# Substitutions in a nanobody designed against a GNAT family acetyltransferase

The target was a GNAT family acetyltransferase from Cyanophyceae.

Target sequence, possibly a single domain: MQVTLASLEDLDEVSRLFDQYRVFYNQSSDLDAATKFLQERFQNQDSTVLIARDCDRVVGFTQLYPSFSSVSMKRVWILNDLFVDALYRKQGIAKLLMNAAEQSDLF

Starting nanobody, numbered sequentially along the chain: EVQLVESGGGVVQPGGSLRLSCVASRIIVRFYAMAWYRQTPGNQRDWLATIDIPGNISYADSVKGRFTVSRDNAKNTVYLQMNSLRPEDTALYYCRDMVEDYWGQGTLVTVSS

This is the structural model for those sequences.
């Protein structure tokens, strides 16, 4: 199980999981909209997405949105989303994602 | 591993109020979307409300305006304040971790005169 920073190369896999996330929160499935939303986030660099993989399968993600600290004059990141594939829950993946987010030094 | 413990249930008259608590262990509620559900015998659990990671709250239409969710990060606890209670609110109330999908054991609320 490995956590990596997502990029446009991961877009299709992350989008499928993001659509599942939205359905889990009582939204209608709309893979095209999910893909377009995430593509814009990657292209505009206005989020950071970490993904957990089990071999070739993306099984979880966390998405952080940017903010700023005026006192430290730094960009900081706010954890906004945390989701684990239903088949992979209760295996410590959420903790792995949170630990990776904390260690990424994006404040 | 993860434990969610609900408390605060009891017997209350129609129009009354109760505050339920969900104390979590081995997860930090600040970083988890948490939800409240309720169940009557022979039925599925009904979603009532969710507090997401940033703190945005959504409510089912049946409880909107009467129930309020809050979170106390220092106590690692999520609350359900229930006001203007009705007999149809009688149920077993559960909290749910929406990330790892753990459930508590439930706390019973009975609304009757």
């Amino acid at each position: 199980m490995q956590v990596t920073l997502a990029s446009l190369e991961d877009l299709d896999e992350v989008s499928r999981l993001f659509d599942q996330y939205r359905v889990f929160y009582n939204q209608s499935s709309d893979l095209d909209a999910a893909t377009k939303f995430l593509q814009e986030r990657f292209q505009n660099q206005d989020s950071t997405v970490l993904i957990a993989r089990d071999c070739d399968r993306v099984v979880g993600f966390t998405q952080l949105y940017p903010s700023f600290s005026s006192v430290s004059m730094k960009r900081v990141w706010i954890l906004n989303d945390l989701f684990v594939d239903a088949l992979y829950r209760k295996q410590g993946i959420a903790k792995l994602l949170m630990n990776a987010a904390e260690q990424s030094d994006l404040f | 591993e993860v434990q969610l413990v609900e408390s605060g249930g009891g017997v209350v008259q129609p129009g009354g109020s109760l505050r339920l608590s969900c104390v979590a262990s081995r997860i930090i509620v600040r970083f988890y979307a948490m939800a409240w559900y309720r169940q009557t015998p022979g039925n599925q659990r009904d979603w009532l409300a969710t507090i997401d990671i940033p703190g945005n709250i959504s409510y089912a239409d049946s409880v909107k305006g009467r129930f309020t969710v809050s979170r106390d990060n220092a106590k690692n606890t999520v609350y359900l304040q229930m006001n203007s209670l009705r007999p149809e609110d009688t149920a077993l109330y559960y909290c749910r971790d929406m990330v790892e999908d753990y459930w508590g054991q439930g706390t019973l609320v009975t609304v009757s005169s």

Every structure and binding effect described here was computed, and none was measured.

## Trial 1: A33F and I53V

Substituting A33F in CDR1 and I53V in CDR2 was predicted to be very harmful relative to the starting design, which remained the reference. F33 kept the alanine's contact with target Y25 and reached Y21. I53 had lain against target L79, N80, D81 and L82, whereas the shorter valine touched only L79. Binder V99 gained a backbone hydrogen bond to target R89, but binder D101 lost its salt bridge to that arginine. Either substitution could have been responsible.

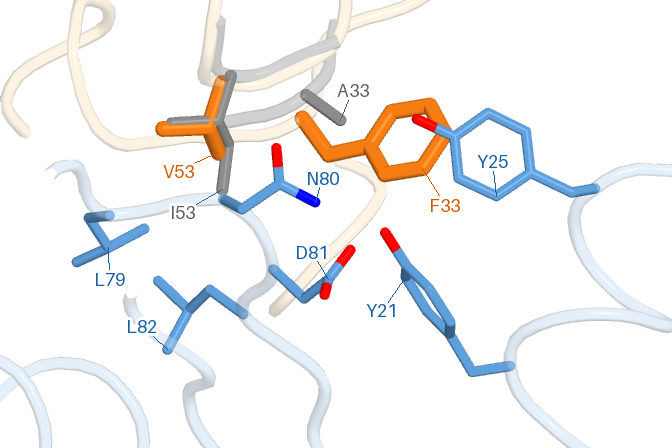
A33F and I53V near target Y21, Y25 and L79 to L82, with old side chains in gray, new ones in orange and target residues in blue. These views use one predicted model apiece and draw its polar contacts as dashes; the discussion ignores those that don't recur across predictions.

## Trial 2: T50Y

T50Y, in CDR2, was predicted to be helpful and became the reference. Both threonine and tyrosine rested against target Y25. The partner was unchanged, but a broad aromatic ring probably covered the target tyrosine better than a short, polar side chain could.

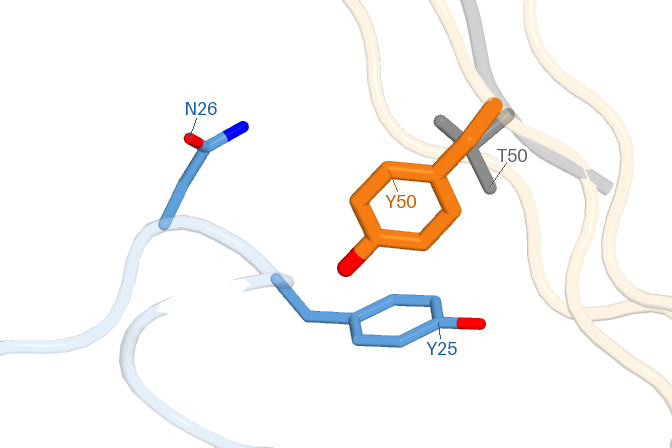
T50Y beside target Y25 and N26.

## Trial 3: E100Y

For E100Y in CDR3, the predicted effect was strongly negative. The glutamate had hydrogen-bonded to the backbone of target K90 and A94. Tyrosine kept contact with A94 and reached target M98, but made neither bond. The pose shifted: binder D101 met target F24, while binder Y32 left target A94 and M98, and binder A33 left target Y25. A bulky ring seemed a poor replacement for a carboxylate that anchored the loop. E100 was retained.

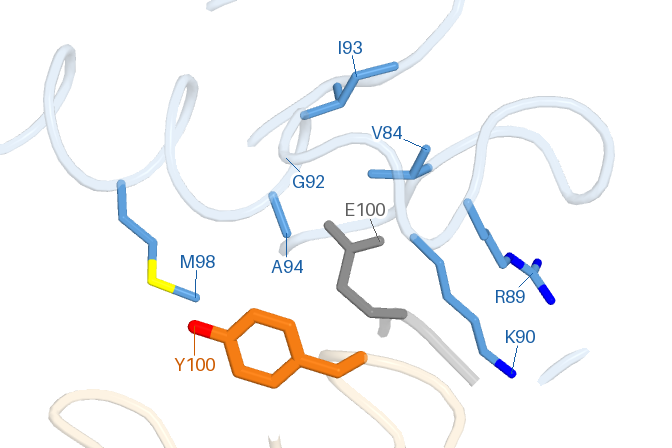
E100Y among target V84, R89, K90, A94 and M98.

## Trial 4: A33V

The CDR1 substitution A33V had a positive predicted effect and joined Y50 in the reference. Valine sat against target Y25, as alanine had, and binder V99 gained a backbone hydrogen bond to target R89. Two extra methyl groups may have filled the space beside the ring more snugly. The new bond had also appeared in trial 1, so it was no guarantee of improvement.

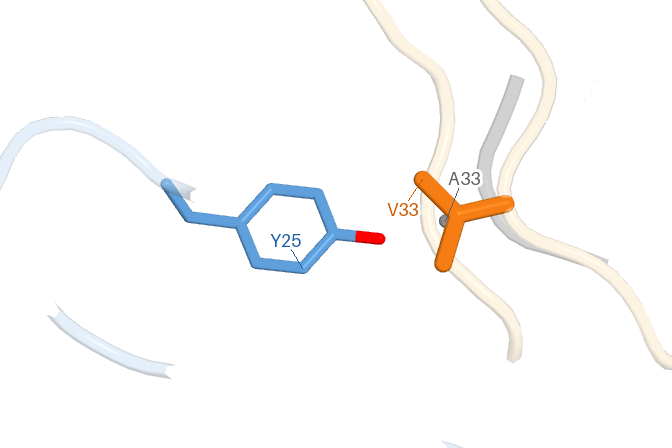
A33V next to target Y25.

## Trial 5: F31V and M98I

Together, F31V in CDR1 and M98I in CDR3 were predicted to be severely harmful, and neither was kept. In the reference, binder F31 contacted target M98 and F107, while the binder's own M98 lay against target F24 and Y25. The variant could not be placed reliably on the target. Shortening one hydrophobic side chain and branching another may have weakened both patches, though their separate costs were unknown.

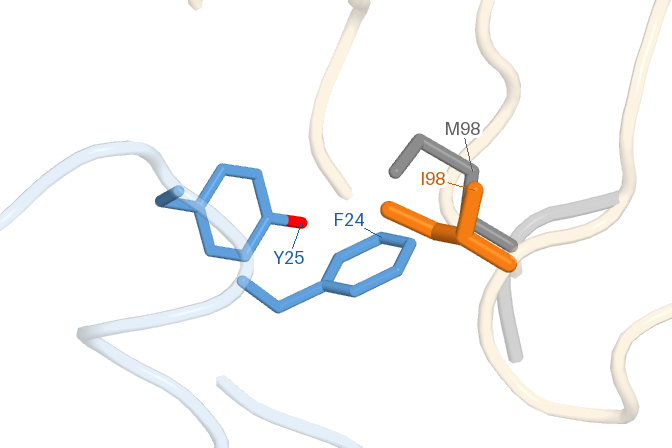
Binder M98I with target F24 and Y25.

## Trial 6: V99I

V99I, in CDR3, was predicted to be harmful and was discarded. Like valine, isoleucine touched target L82 and formed the backbone hydrogen bond to R89. The only loss was elsewhere, between binder I53 and target D81. The extra carbon may have crowded the site, but the contacts offered little explanation.

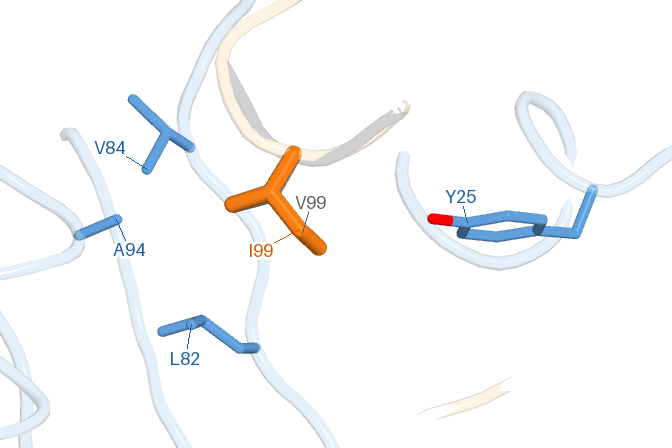
V99I near target Y25, L82, V84 and A94.

## Trial 7: Y102D

The predicted effect of Y102D in CDR3 was negative, so the tyrosine stayed. It had rested against target K90, which aspartate only grazed. Binder D101 also lost its packing and salt bridge with target R89. Although an acid near a lysine looks attractive, a ring lying against the lysine's hydrocarbon stem was apparently worth more.

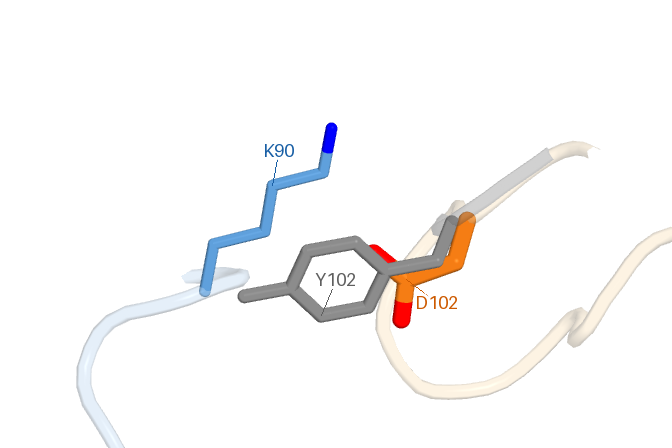
Y102D beside target K90.

## Trial 8: Y50M

Y50M was predicted to be harmful, leaving the reference unchanged. Methionine still reached target Y25, and binder Y32 picked up target L82. However, binder P54 parted from target N80, and binder D101 lost both its packing and its salt bridge with target R89. The flexible chain may have braced the interface less well than a rigid ring.

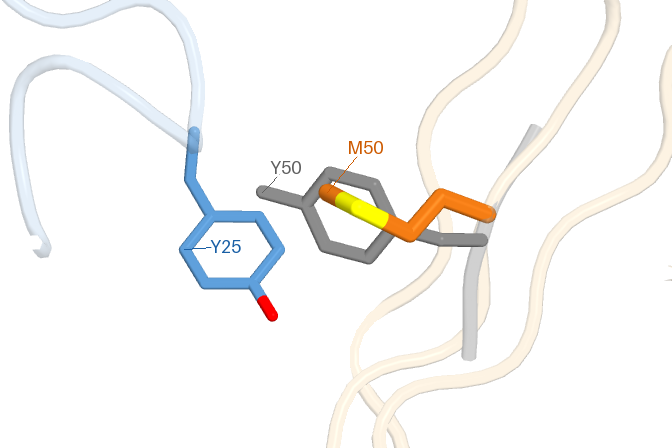
Y50M next to target Y25.

## Trial 9: Y32R and E100D

Combining Y32R in CDR1 with E100D in CDR3 was predicted to be helpful, and both entered the reference. Y32 had contacted target A94 and M98, while arginine only brushed A94. The shorter acid at binder position 100 kept the hydrogen bond to the target K90 backbone but gave up the bond and packing with A94. Binder I53 also lost target D81. These losses did not explain the gain, and neither substitution could be credited alone.

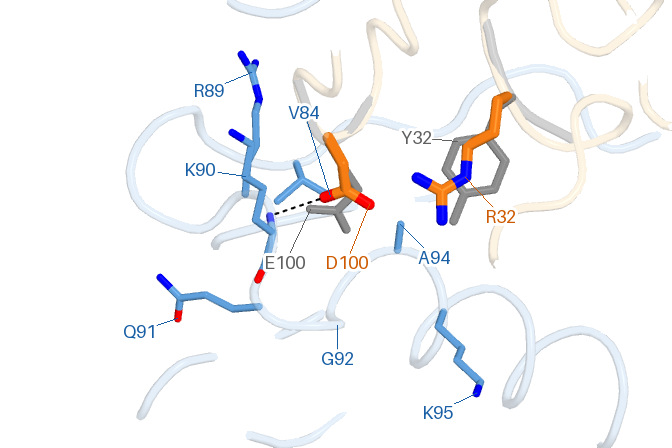
Y32R and E100D near target R89, K90, A94 and K95.

## Trial 10: D101T and Y102R

The adjacent CDR3 substitutions D101T and Y102R had a strongly negative predicted effect and were dropped. D101 had formed a salt bridge with target R89 and a backbone hydrogen bond to K90, against which binder Y102 rested. No dependable binding pose emerged for the variant. Removing an acid and adding a base beside two positive target residues was plausibly unfavorable, although the two effects were not separated.

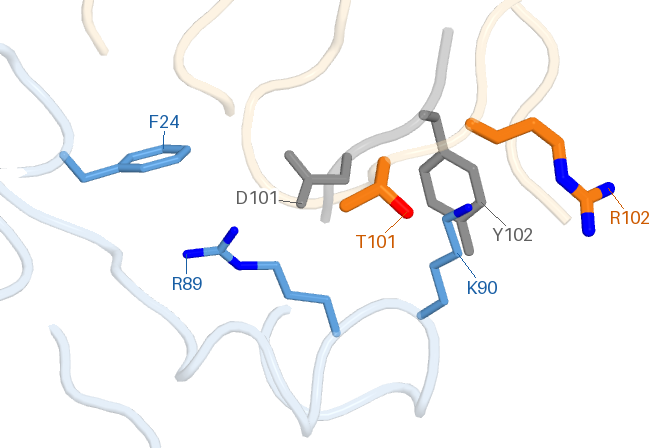
D101T and Y102R laid onto the earlier design's pose, with target F24, R89 and K90.

## Trial 11: V99L

V99L was predicted to be very harmful, and valine was kept. Valine had packed against target L82; leucine also reached F83, V84 and A94, and made a backbone hydrogen bond to R89. Binder Y50 gained a hydrogen bond to the target Y25 backbone. Meanwhile, packing was lost between binder F31 and target F107, and between binder D101 and target R89. Together with V99I, this suggested that a larger side chain here disturbed the surrounding fit, even when it touched more of the target.

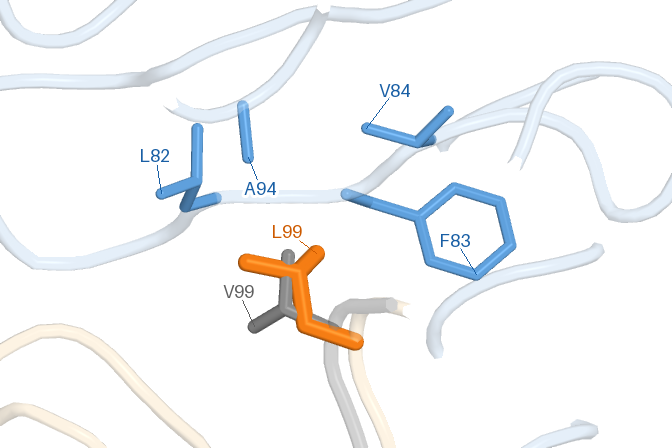
V99L among target L82, F83, V84 and A94.

## Trial 12: Y102V

With Y102V, the predicted effect was negative, and the reference stood. Valine made only glancing contact with target K90, where tyrosine had packed. As with aspartate, the short side chain probably lacked the reach to cover the lysine, and being hydrophobic was not enough.

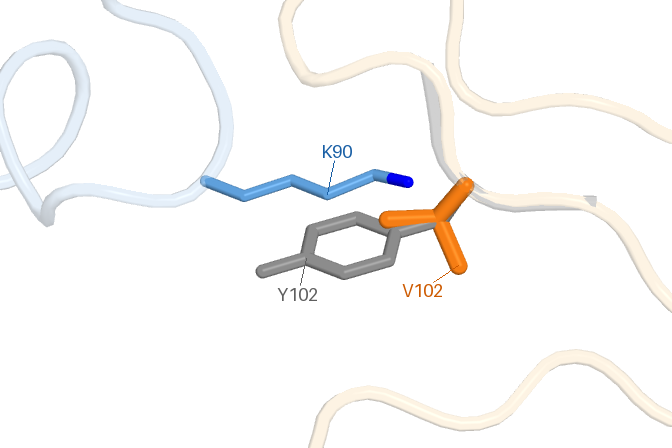
Y102V beside target K90.

## Trial 13: R96S and Y102V

Pairing R96S with Y102V in CDR3 was predicted to be severely harmful, and both were set aside. Binder R96 had sat near the like charge of target R89, and binder Y102 against target K90. Although serine removed that potential repulsion, the variant had no reliable placement. Y102V alone had cost less, suggesting that R96 did something useful, perhaps supporting the loop.

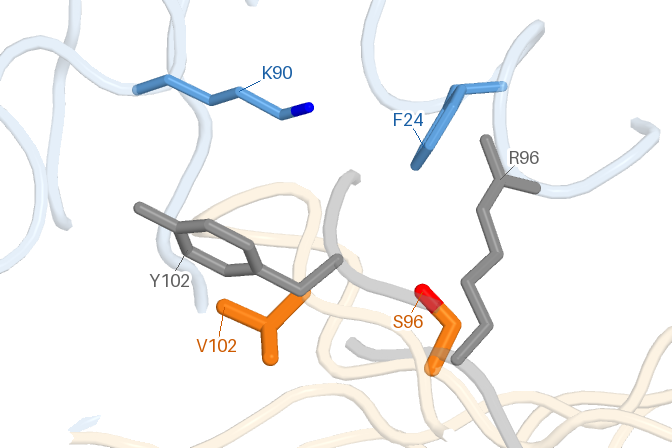
R96S and Y102V with target F24 and K90.

## Trial 14: R32I

In CDR1, R32I was predicted to be harmful, so arginine remained. R32 had only skimmed target A94, and isoleucine made no consistent contact with the target. So small a change did not account for the result; a long, polar side chain may simply have suited the edge of the interface.

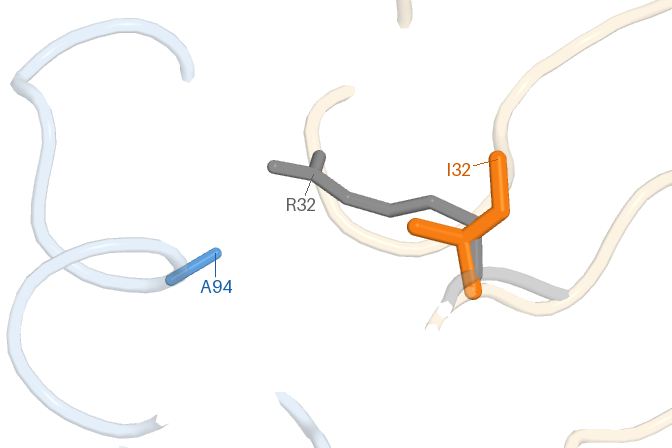
R32I near target A94.

## Trial 15: Y50I and R96V

Y50I in CDR2 with R96V in CDR3 gave a strongly negative predicted effect, and neither was carried forward. Isoleucine still touched target Y25. V96 removed the positive charge near target R89 but found no stable partner, and binder D101 lost its packing and salt bridge with that arginine. Those same losses had followed Y50M, so the missing ring may have contributed, though the blame could not be divided.

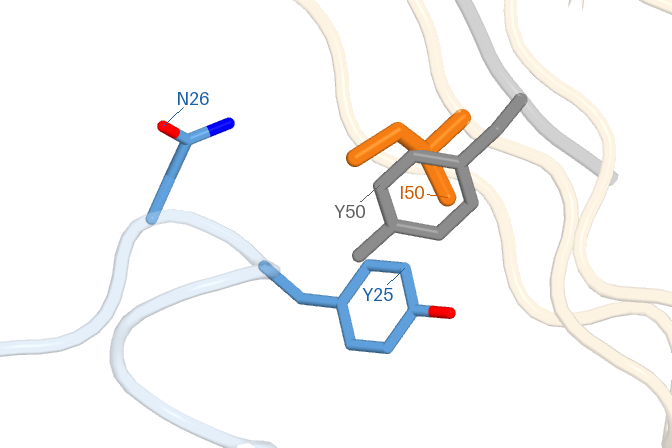
Y50I beside target Y25 and N26.

## Trial 16: Y102F

Y102F was predicted to be harmless but no improvement, and the reference kept its tyrosine. Phenylalanine lay against target K90 just as tyrosine had. Alongside the aspartate and valine results, this suggested that the ring mattered and the hydroxyl was dispensable.

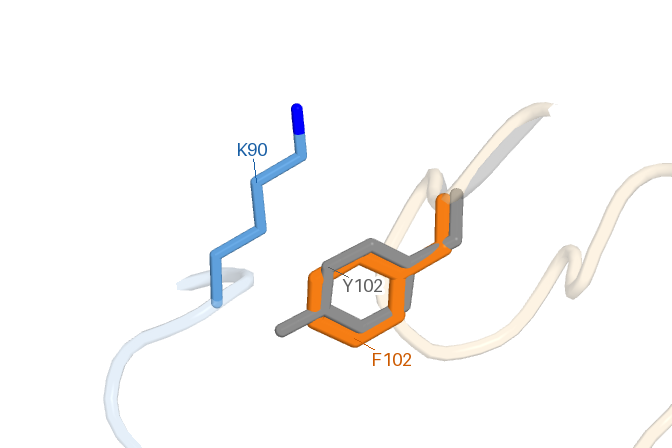
Y102F next to target K90.

## Trial 17: D101N

The predicted effect of D101N in CDR3 was negative, and aspartate was retained. Asparagine preserved the backbone hydrogen bond to target K90 but lost the salt bridge and packing with R89. Because the two side chains are nearly the same size, the negative charge was the likely difference.

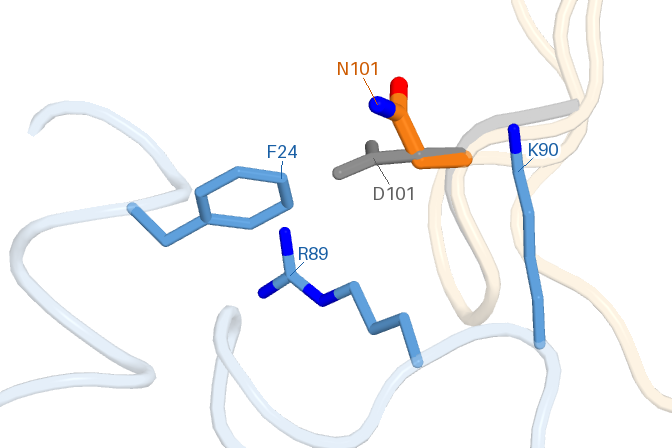
D101N with target F24, R89 and K90.

## The final design

The best design was the reference from trial 9, carrying Y32R, A33V, T50Y and E100D. It was predicted to be much better than the starting nanobody, and its interface was modelled with confidence.

Final sequence: EVQLVESGGGVVQPGGSLRLSCVASRIIVRFRVMAWYRQTPGNQRDWLAYIDIPGNISYADSVKGRFTVSRDNAKNTVYLQMNSLRPEDTALYYCRDMVDDYWGQGTLVTVSS

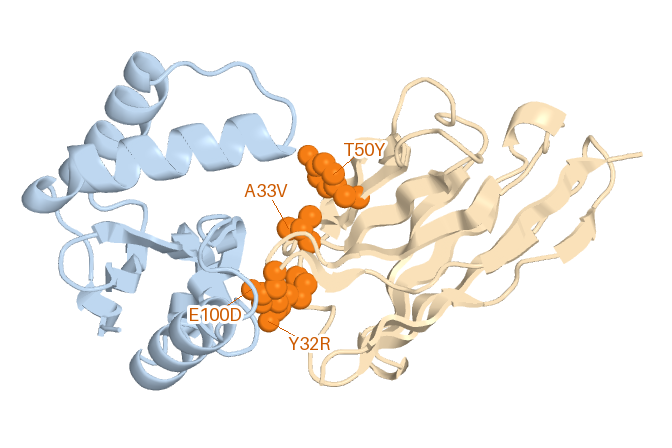
The whole final complex, with the target in pale blue, the binder in pale orange and side chains that differ from the start as orange spheres.

## What the predictions favored against this target

Around target Y25, the predictions favored an aromatic ring at binder position 50 and a compact valine at 33, alongside binder M98, which also covered target F24. Binder F31 met target M98 and F107, while binder I53 and P54 lay along the target strand at L79, N80 and L82. These hydrophobic residues were retained, though F31, I53 and M98 of the binder were changed only in pairs and P54 was never varied. At binder position 99, facing target L82, valine was preferred to both larger side chains.

At the target's R89 and K90 loop, the predictions favored an acid at binder position 100 to hydrogen-bond with the K90 backbone, aspartate at 101 to pair with R89, and tyrosine or phenylalanine at 102 to cover K90. Arginine was also preferred to isoleucine at binder position 32, for reasons the contacts left unclear.

The binder changes to avoid were added bulk at 99, a ring at 100, loss of the charge at 101, and loss of the rings at 50 and 102. Replacing binder R96 also looked risky despite its nearness to target R89, although it was only tried alongside other substitutions.